Target, diadenosine hexaphosphate hydrolase from Thermus thermophilus: MELGAGGVVFNAKREVLLLRDRMGFWVFPKGHPEPGESLEEAAVREVWEETGVRAEVLLPLYPTRYVNPKGVEREVHWFLMRGEGAPRLEEGMTGAGWFSPEEARALLAFPEDLGLLEVALERLPL

Starting antibody Fv (chains numbered sequentially; H: marks heavy, L: light, and target residues have no prefix): VH: QVQLQQSGPRLVRPSQTLSLTCAISGDSITNRLYAWSWIRQSPSRGLEWLGRTFYVSEWLNDYAVSVKSRITVNPDTSRNQFTLQLNSVTPEDTALYYCARGGLGRRLGPNTFDYWGQGTLVTVSS VL: QSALTQPASVSGSPGQSITISCTGTSSVVEYLDLLSWYQQHPDKAPKVLLYEVSKRPSGVSSRFSGSKSGNTASLTISGLQAEDQADYHCSSLAEDEPVVFGGGTKLTVL

Modelled complex:
Amino acid sequence: MELGAGGVVFNAKREVLLLRDRMGFWVFPKGHPEPGESLEEAAVREVWEETGVRAEVLLPLYPTRYVNPKGVEREVHWFLMRGEGAPRLEEGMTGAGWFSPEEARALLAFPEDLGLLEVALERLPL
Amino acid sequence: QVQLQQSGPRLVRPSQTLSLTCAISGDSITNRLYAWSWIRQSPSRGLEWLGRTFYVSEWLNDYAVSVKSRITVNPDTSRNQFTLQLNSVTPEDTALYYCARGGLGRRLGPNTFDYWGQGTLVTVSS
Amino acid sequence: QSALTQPASVSGSPGQSITISCTGTSSVVEYLDLLSWYQQHPDKAPKVLLYEVSKRPSGVSSRFSGSKSGNTASLTISGLQAEDQADYHCSSLAEDEPVVFGGGTKLTVL
Repeated sequence: MELGAGGVVFNAKREVLLLRDRMGFWVFPKGHPEPGESLEEAAVREVWEETGVRAEVLLPLYPTRYVNPKGVEREVHWFLMRGEGAPRLEEGMTGAGWFSPEEARALLAFPEDLGLLEVALERLPL
Repeated sequence: QVQLQQSGPRLVRPSQTLSLTCAISGDSITNRLYAWSWIRQSPSRGLEWLGRTFYVSEWLNDYAVSVKSRITVNPDTSRNQFTLQLNSVTPEDTALYYCARGGLGRRLGPNTFDYWGQGTLVTVSS
Repeated sequence: QSALTQPASVSGSPGQSITISCTGTSSVVEYLDLLSWYQQHPDKAPKVLLYEVSKRPSGVSSRFSGSKSGNTASLTISGLQAEDQADYHCSSLAEDEPVVFGGGTKLTVL
């Protein structure tokens, strides 16, 4: 079991931040926590490292679970966040951008991420 | 209804550049949910995806490994069309070339091409 | 060699059911849930028949169905008709290629 932390990041226009990975799949930014780091701290750092977006955590979401291509179980803890600015494309990524909820529903590759998006939208302050 | 209309020369000499154009009607080349691809077909290799261009926050490209060093796919937003340029052609590049609209995510995957051009048979010979 | 392997040809009689296989190498297996199928009549562009293994676009007959088991996807055509005589192609993503196609299968209706 590997732990991960990530962000569902919205801007003032209520667009969500997505990354396109090496295989072309659209996903939320996430990564592994570092020693001594809380999951919330890891999520903020991973969002910044992967996208250049400085994000503020609003509230925790629910964890998702999957088995990666190497057969390792992963549990990712997600945080609803607010951020701004054009994302930069980090090495190893093939796209990044802010998307409306309708666009994100069409682009997100995995069912778990679709469920997470809907809960995040429901909880996002007006 | 989305339609793709191809144009370009049908005979190209070895070592020259193969250039084809695909005009789009019924959709915008900047539609953020779709990518615009070139695919070719030959008796020896069957269907072979070559590359695509798509718009998110900027124009991006993906290319097949086999042609990556020789291919460029360019959008022309003002004419709502895109082009294939394949440099340094050999007789092995003789094929029926198609343009196609493909997905970028969940609703239509990147290997799902829902609209195709009419095809252009390009012969590379001396 | 090819990341997706299809039989070169299959045949069947009107009214029968036939199945066309598409088998992926290790480079494709993790992406087979996104596999698509195309029908191509002579001198025409391919037409998407199925996507995500078994989903049909609007306007595609329910006689066409898809399934997957292990590293192999299958297209089944029930109630075979003369107009089903065509080439059939599968397509998926692969580890090192954004899009790959199988070699194609010629279906003959006898």

All structures and binding outcomes here are computed, not measured.

## Round 1

Problem: Is H:S57->T a predicted improvement or regression in binding?

Solution: Neither; it performs on par. Serine and threonine both just graze A96 and G97 from CDR-H2, so the extra methyl seems to find little use. The starting design remains the running best.

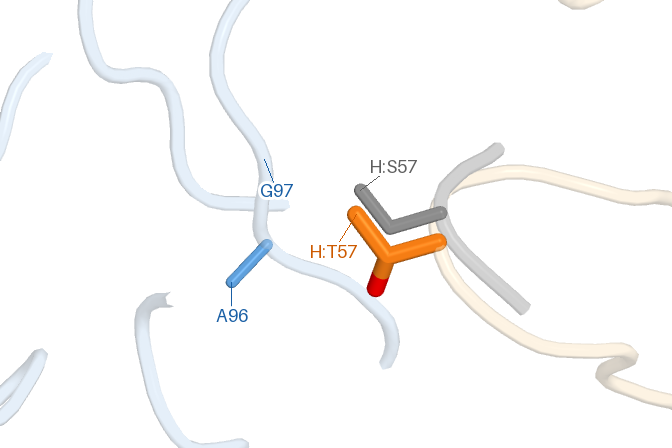
H:S57->T beside A96 and G97, with the old side chain gray, the new one orange and target residues blue. Only one of the repeated predictions is pictured each time, with dashes for its possible hydrogen bonds; the discussion ignores those that don't recur across predictions.

## Round 2

Problem: Is H:T112->V good or bad news for predicted binding?

Solution: Bad news, and it is dropped. Neither residue makes a stable target contact from this CDR-H3 position. H:F54 loses its packing against R20, and L:L93 against F25, suggesting an indirect effect.

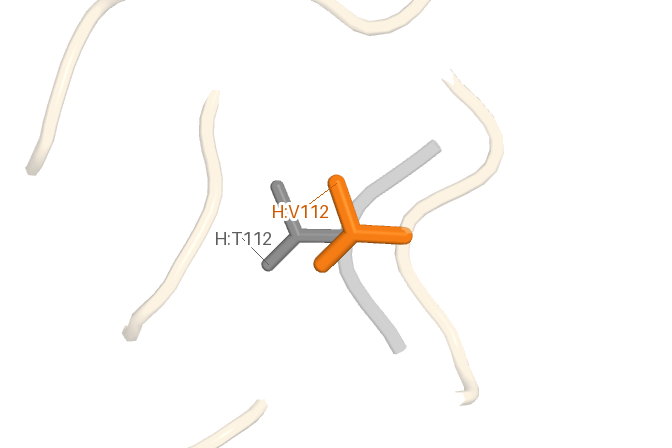
H:T112->V, with no target residue near enough to draw.

## Round 3

Problem: Is L:Y31->F with L:L32->P predicted to be affinity-enhancing, affinity-reducing or neutral?

Solution: Affinity-enhancing, and both are kept. In CDR-L1, L:Y31 lies against M23 and F25, whereas L:F31 meets the target's F110. L:P32 reaches F25, which the leucine does not, and L:V29 joins it. Proline may reshape the loop, but neither change is tested alone.

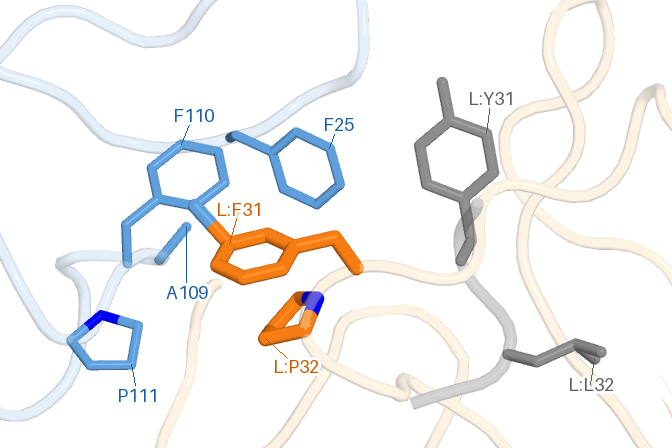
L:Y31->F and L:L32->P near F25, A109, F110 and P111, with the old binder overlaid on the new pose.

## Round 4

Problem: What is the predicted net effect on binding of H:R107->K with H:T112->V?

Solution: Probably a loss, so the running best stands. Lysine keeps arginine's packing and backbone hydrogen bond with A106, and H:V112 adds no contact. L:V29 slips off F25.

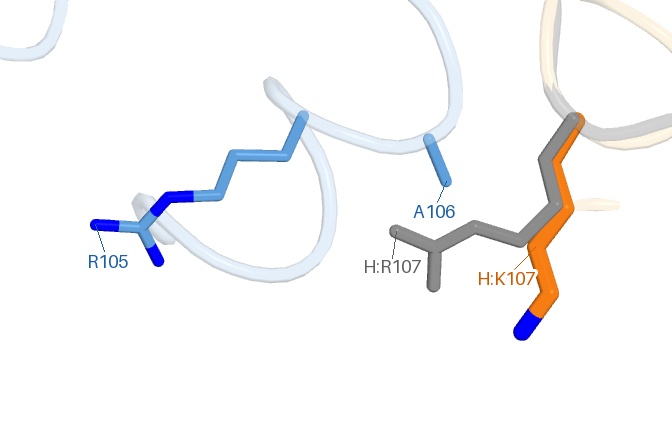
H:R107->K beside R105 and A106.

## Round 5

Problem: Do H:R107->K, H:P110->F, H:T112->V and L:L35->V together improve or worsen predicted binding?

Solution: They improve it, and all four enter the running best. Where proline has no lasting contact, H:F110 in CDR-H3 rests against G24 and F25. A flat ring suits both a glycine's exposed backbone and another aromatic ring. H:K107 still holds A106, while H:V112 and L:V35 remain uninvolved. Given round 4, the phenylalanine is the likeliest contributor, though L:V35 may help indirectly.

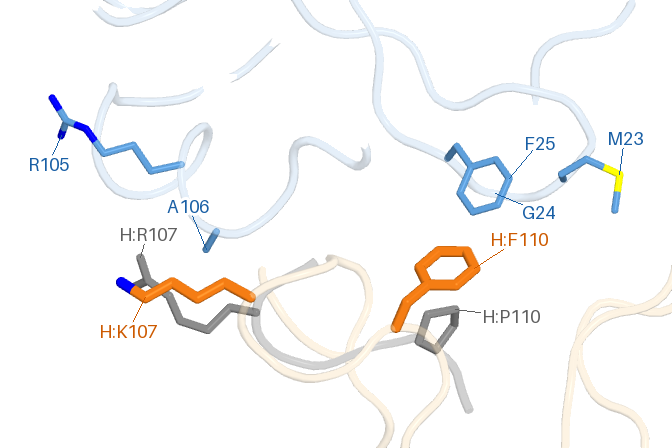
H:R107->K and H:P110->F with M23, G24, F25, R105 and A106.

## Round 6

Problem: Are H:S57->N, H:F110->L, H:V112->T and L:F31->Y good or bad news for modelled binding?

Solution: Very bad news; none is kept. Asparagine loses serine's hydrogen bond to the A96 backbone, and H:R106 lets go of A109. H:L110 still meets G24 and F25, L:Y31 gains packing with M23 and F25, and H:T112 adds no contact. The lost hydrogen bonds may outweigh the added packing.

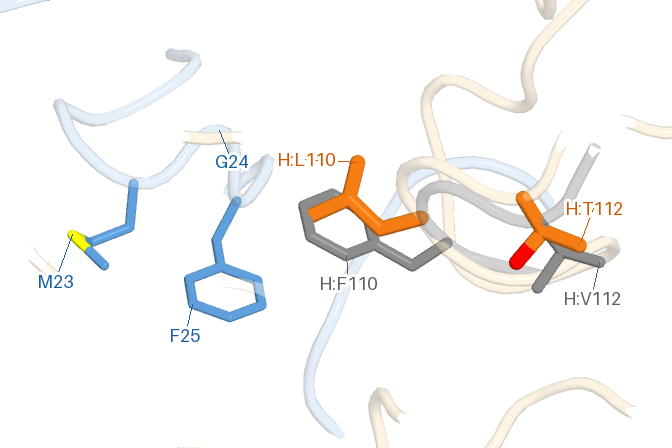
H:F110->L and H:V112->T with M23, G24 and F25.

## Round 7

Problem: Are H:R32->I, H:L33->F, H:K107->W and H:F110->L expected to enhance, reduce or preserve affinity?

Solution: To reduce it greatly, so they are discarded. The variant cannot be placed reliably on the target. In the running best, H:R32 of CDR-H1 hydrogen-bonds to the W98 backbone, lies against F99 and forms a salt bridge with E103, while H:L33 fits against E103, A106 and L107. Isoleucine cannot supply those polar bonds, and larger rings may crowd the target helix.

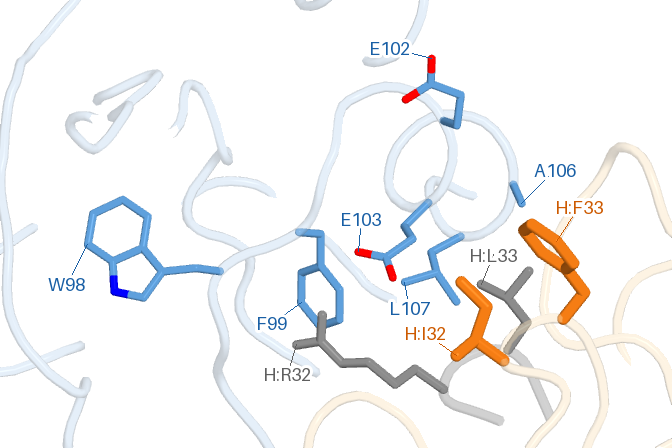
H:R32->I and H:L33->F near W98, F99, E103, A106 and L107.

## Round 8

Problem: What net effect on binding is predicted for H:R52->G, H:L104->E, L:F31->L and L:E95->W?

Solution: A large loss, and the set is dropped. The pose is too uncertain to read new contacts. Removing H:R52 could ease repulsion with R20, but tryptophan cannot keep L:E95's salt bridge to R22. Glutamate also adds charge where the H:L104 backbone bonds to W26. L:F31 has only a glancing contact with M23 to lose.

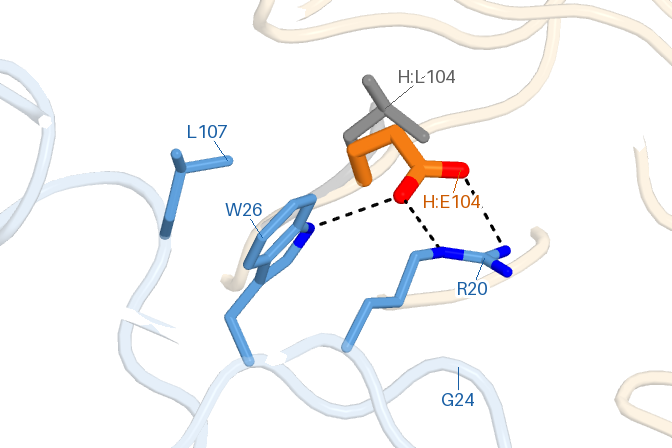
H:L104->E with R20, G24, W26 and L107.

## Round 9

Problem: In predicted binding, is H:E58->V with L:F31->I an improvement or a regression?

Solution: A regression; neither is kept. The faint contacts of H:E58 with L89 and of L:F31 with M23 disappear. H:L33 also loses A106, which may matter more, although L:L93 regains F25.

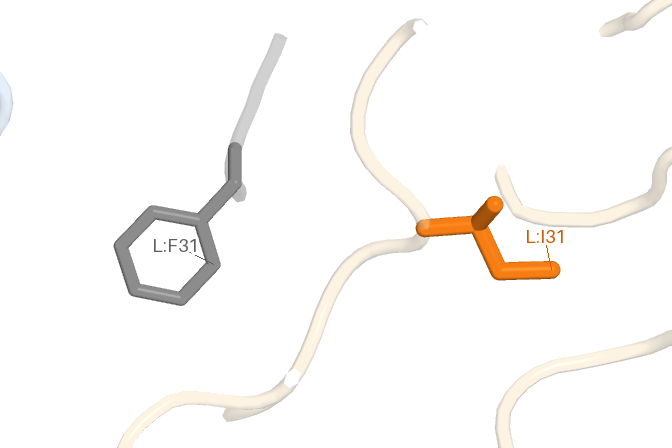
L:F31->I, with the old binder overlaid on the new pose and no target residue in range.

## Round 10

Problem: Would H:R32->K, H:F110->L, L:F31->Y and L:L93->Y be good or bad news for predicted binding?

Solution: Bad news, so the running best stays. Lysine keeps W98 and F99 but loses the E103 salt bridge, and H:L110 keeps F25 but loses G24. L:Y93 meets M23 as leucine does. L:Y31 adds packing and a hydrogen bond to D21, apparently too little to compensate.

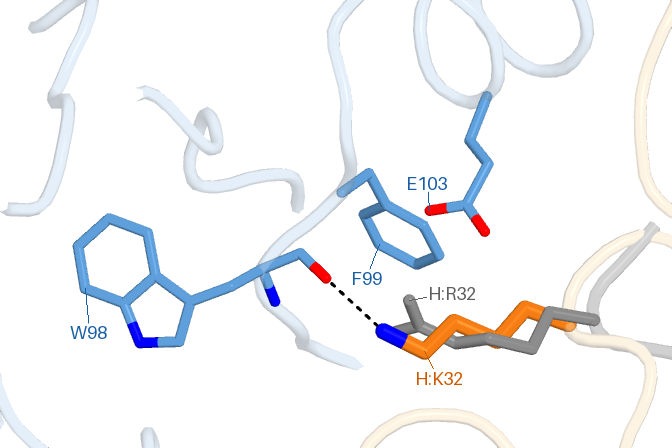
H:R32->K beside W98, F99 and E103.

## Round 11

Problem: Do the predictions class H:R32->D with H:F110->L as affinity-enhancing, affinity-reducing or neutral?

Solution: Strongly affinity-reducing in the prediction, and both are discarded. No dependable pose emerges. Aspartate would face E103 with a like charge where arginine forms a salt bridge, a plausible penalty on top of removing the ring beside G24 and F25.

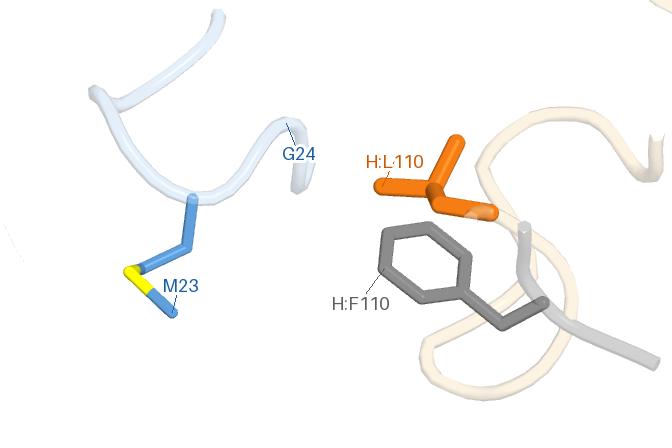
H:F110->L near M23 and G24, with the old binder overlaid on the new pose.

## Round 12

Problem: What is the net effect of L:P57->A on computed binding?

Solution: Essentially none, and it is not adopted. Neither residue engages the target from CDR-L2. Elsewhere, H:R106 trades its hydrogen bond to A109 for packing against L108 and L114.

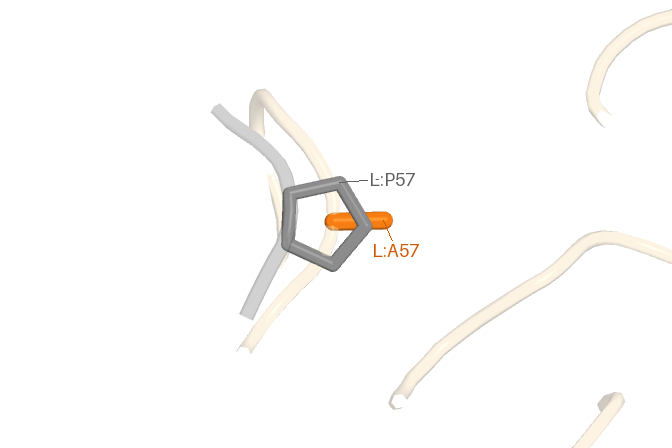
L:P57->A, with no target residue near enough to draw.

## Round 13

Problem: Do H:T30->S, H:R32->K, H:K107->R and H:F110->L improve or worsen predicted binding?

Solution: They worsen it greatly and are dropped. H:S30, like threonine, makes no stable contact, H:K32 keeps arginine's partners including the salt bridge, and H:R107 holds A106. H:L110 loses F25, and the backbone bond of H:R106 moves from A106 to L107. These modest shifts do not fully explain so large a fall.

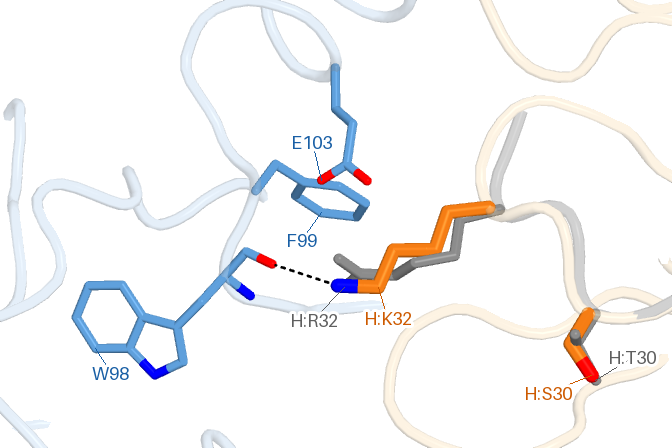
H:R32->K and H:T30->S with W98, F99 and E103.

## Round 14

Problem: Is H:G105->L good or bad news for modelled binding?

Solution: Very bad news, so glycine stays. It just brushes A106 and L107, between two CDR-H3 residues whose backbones bond to the target. With leucine, no reliable pose is found. The loop probably needs glycine's small size or backbone freedom to lie against the helix.

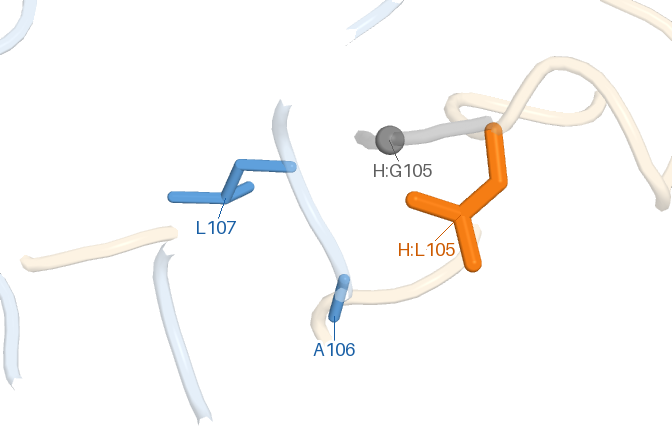
H:G105->L beside A106 and L107.

## Round 15

Problem: Is H:F110->L alone expected to enhance, reduce or preserve affinity?

Solution: To reduce it, so phenylalanine stays. Leucine touches G24 but not F25, and H:R106 loses its hydrogen bonds to A106 and A109. Leucine does reach F25 in rounds 6 and 10, which also fare worse, so the ring may offer a better fit that steadies CDR-H3.

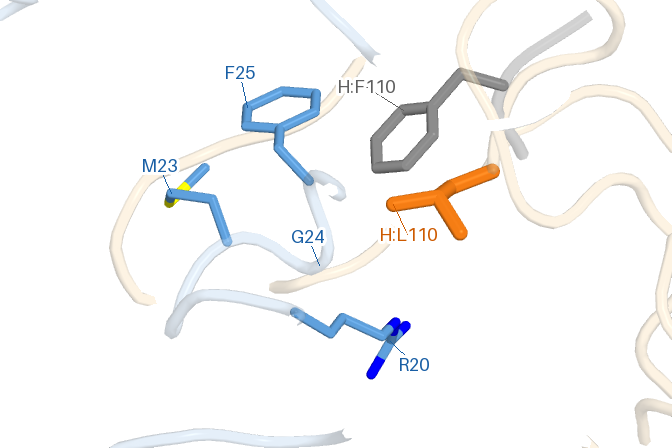
H:F110->L with R20, M23, G24 and F25.

## Round 16

Problem: What net effect on binding is predicted for H:G105->W with L:E95->W?

Solution: A large loss; neither is kept. The binder's placement becomes uncertain. Bulk in place of the glycine beside A106 and L107 echoes round 14, though giving up the salt bridge to R22 may contribute.

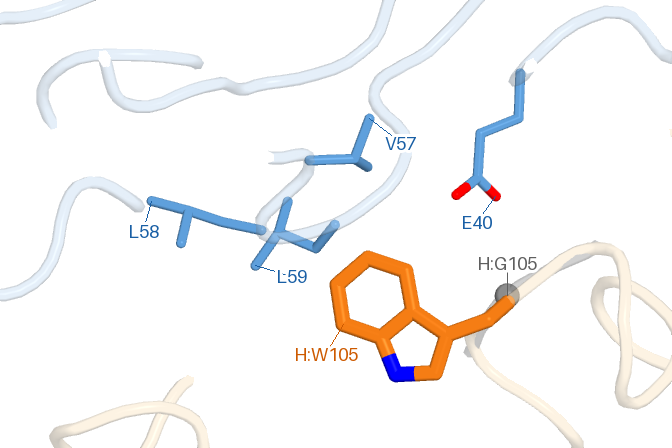
H:G105->W near E40, V57, L58 and L59, with the old binder overlaid on the new pose.

## Round 17

Problem: Is L:F31->M an improvement or a regression in predicted binding?

Solution: Neither, and the running best is unchanged. Methionine gives up only a marginal touch on M23, while L:L93 shifts from M23 to F25. The ring seems dispensable in this design.

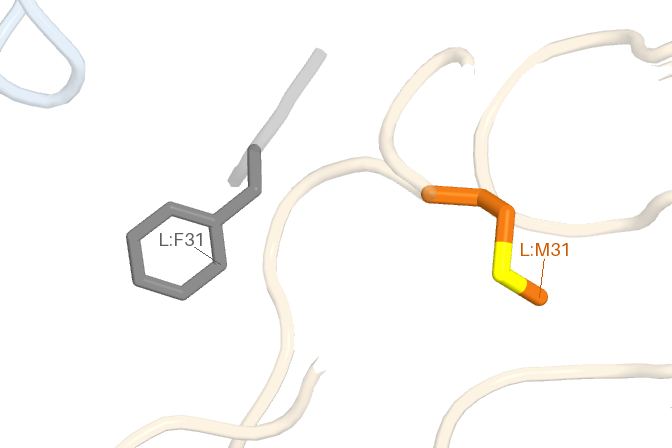
L:F31->M, with the old binder overlaid on the new pose and no target residue in range.

## Round 18

Problem: Are H:R52->N, H:F54->W, H:S57->Q and L:L34->W good or bad news for predicted binding?

Solution: Very bad news; all are discarded. No trustworthy pose remains. Larger side chains may disrupt the fit of H:F54 on R20, H:S57 on A96 and L:L34 on F25, outweighing any relief from removing H:R52's charge near R20.

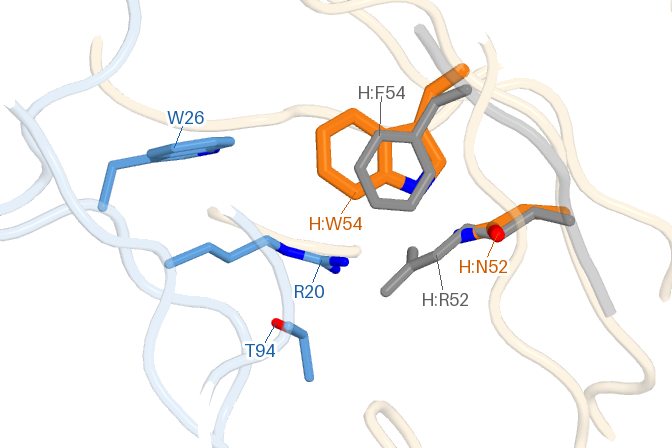
H:F54->W and H:R52->N with R20, W26 and T94.

## Round 19

Problem: Is H:G103->P predicted to be affinity-enhancing, affinity-reducing or neutral?

Solution: Slightly affinity-enhancing, and it is kept. Neither residue holds the target, and H:F110 loses G24, so contacts do not explain the gain. Proline may stiffen CDR-H3 in a useful shape.

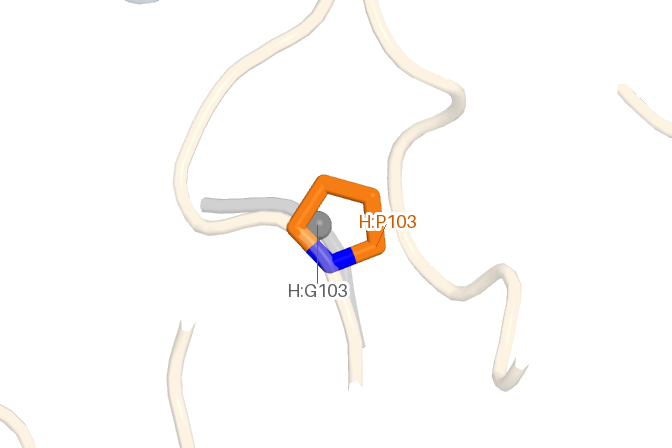
H:G103->P, with no target residue near enough to draw.

## What does this target want from a binder?

The overall best design comes from round 19 and is predicted to bind far better than the start, with a confidently modelled interface. It carries H:G103->P, H:R107->K, H:P110->F, H:T112->V, L:Y31->F, L:L32->P and L:L35->V.

Final sequence: VH: QVQLQQSGPRLVRPSQTLSLTCAISGDSITNRLYAWSWIRQSPSRGLEWLGRTFYVSEWLNDYAVSVKSRITVNPDTSRNQFTLQLNSVTPEDTALYYCARGPLGRKLGFNVFDYWGQGTLVTVSS VL: QSALTQPASVSGSPGQSITISCTGTSSVVEFPDLVSWYQQHPDKAPKVLLYEVSKRPSGVSSRFSGSKSGNTASLTISGLQAEDQADYHCSSLAEDEPVVFGGGTKLTVL

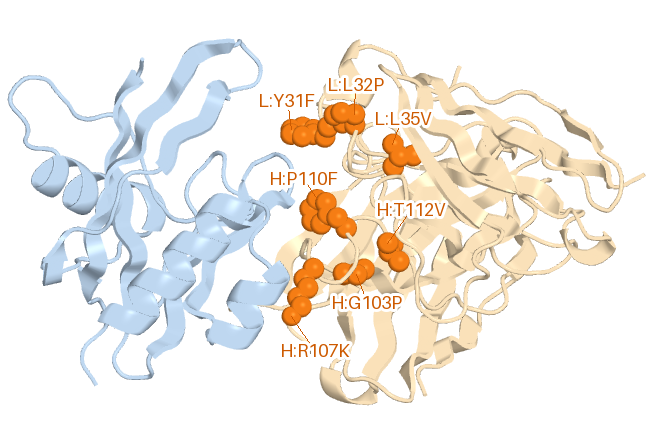
The final complex, with the target pale blue, the binder pale orange and side chains that differ from the start as orange spheres.

The predictions favor hydrophobic cover for F25, supplied by H:F110, L:F31, L:L34 and L:L93. The aromatic H:F110 does better than leucine, whereas L:F31 can give way to methionine.

Along the target helix, they favor arginine at H:32 to reach W98, F99 and E103, leucine at H:33 for packing, and glycine at H:105. Around that glycine, H:L104, H:R106 and H:K107 make backbone hydrogen bonds to W26 or A106. The best design also keeps a small hydroxyl at H:S57 for the A96 backbone, H:V56 against W26 and F99, and both the ring of H:F54 and the acid of H:D62 on R20.

The predictions argue against bulk at H:105. From combined changes only, they also disfavor replacing H:R32, especially with an acid, putting tryptophan in place of L:E95, and enlarging several contact residues at once.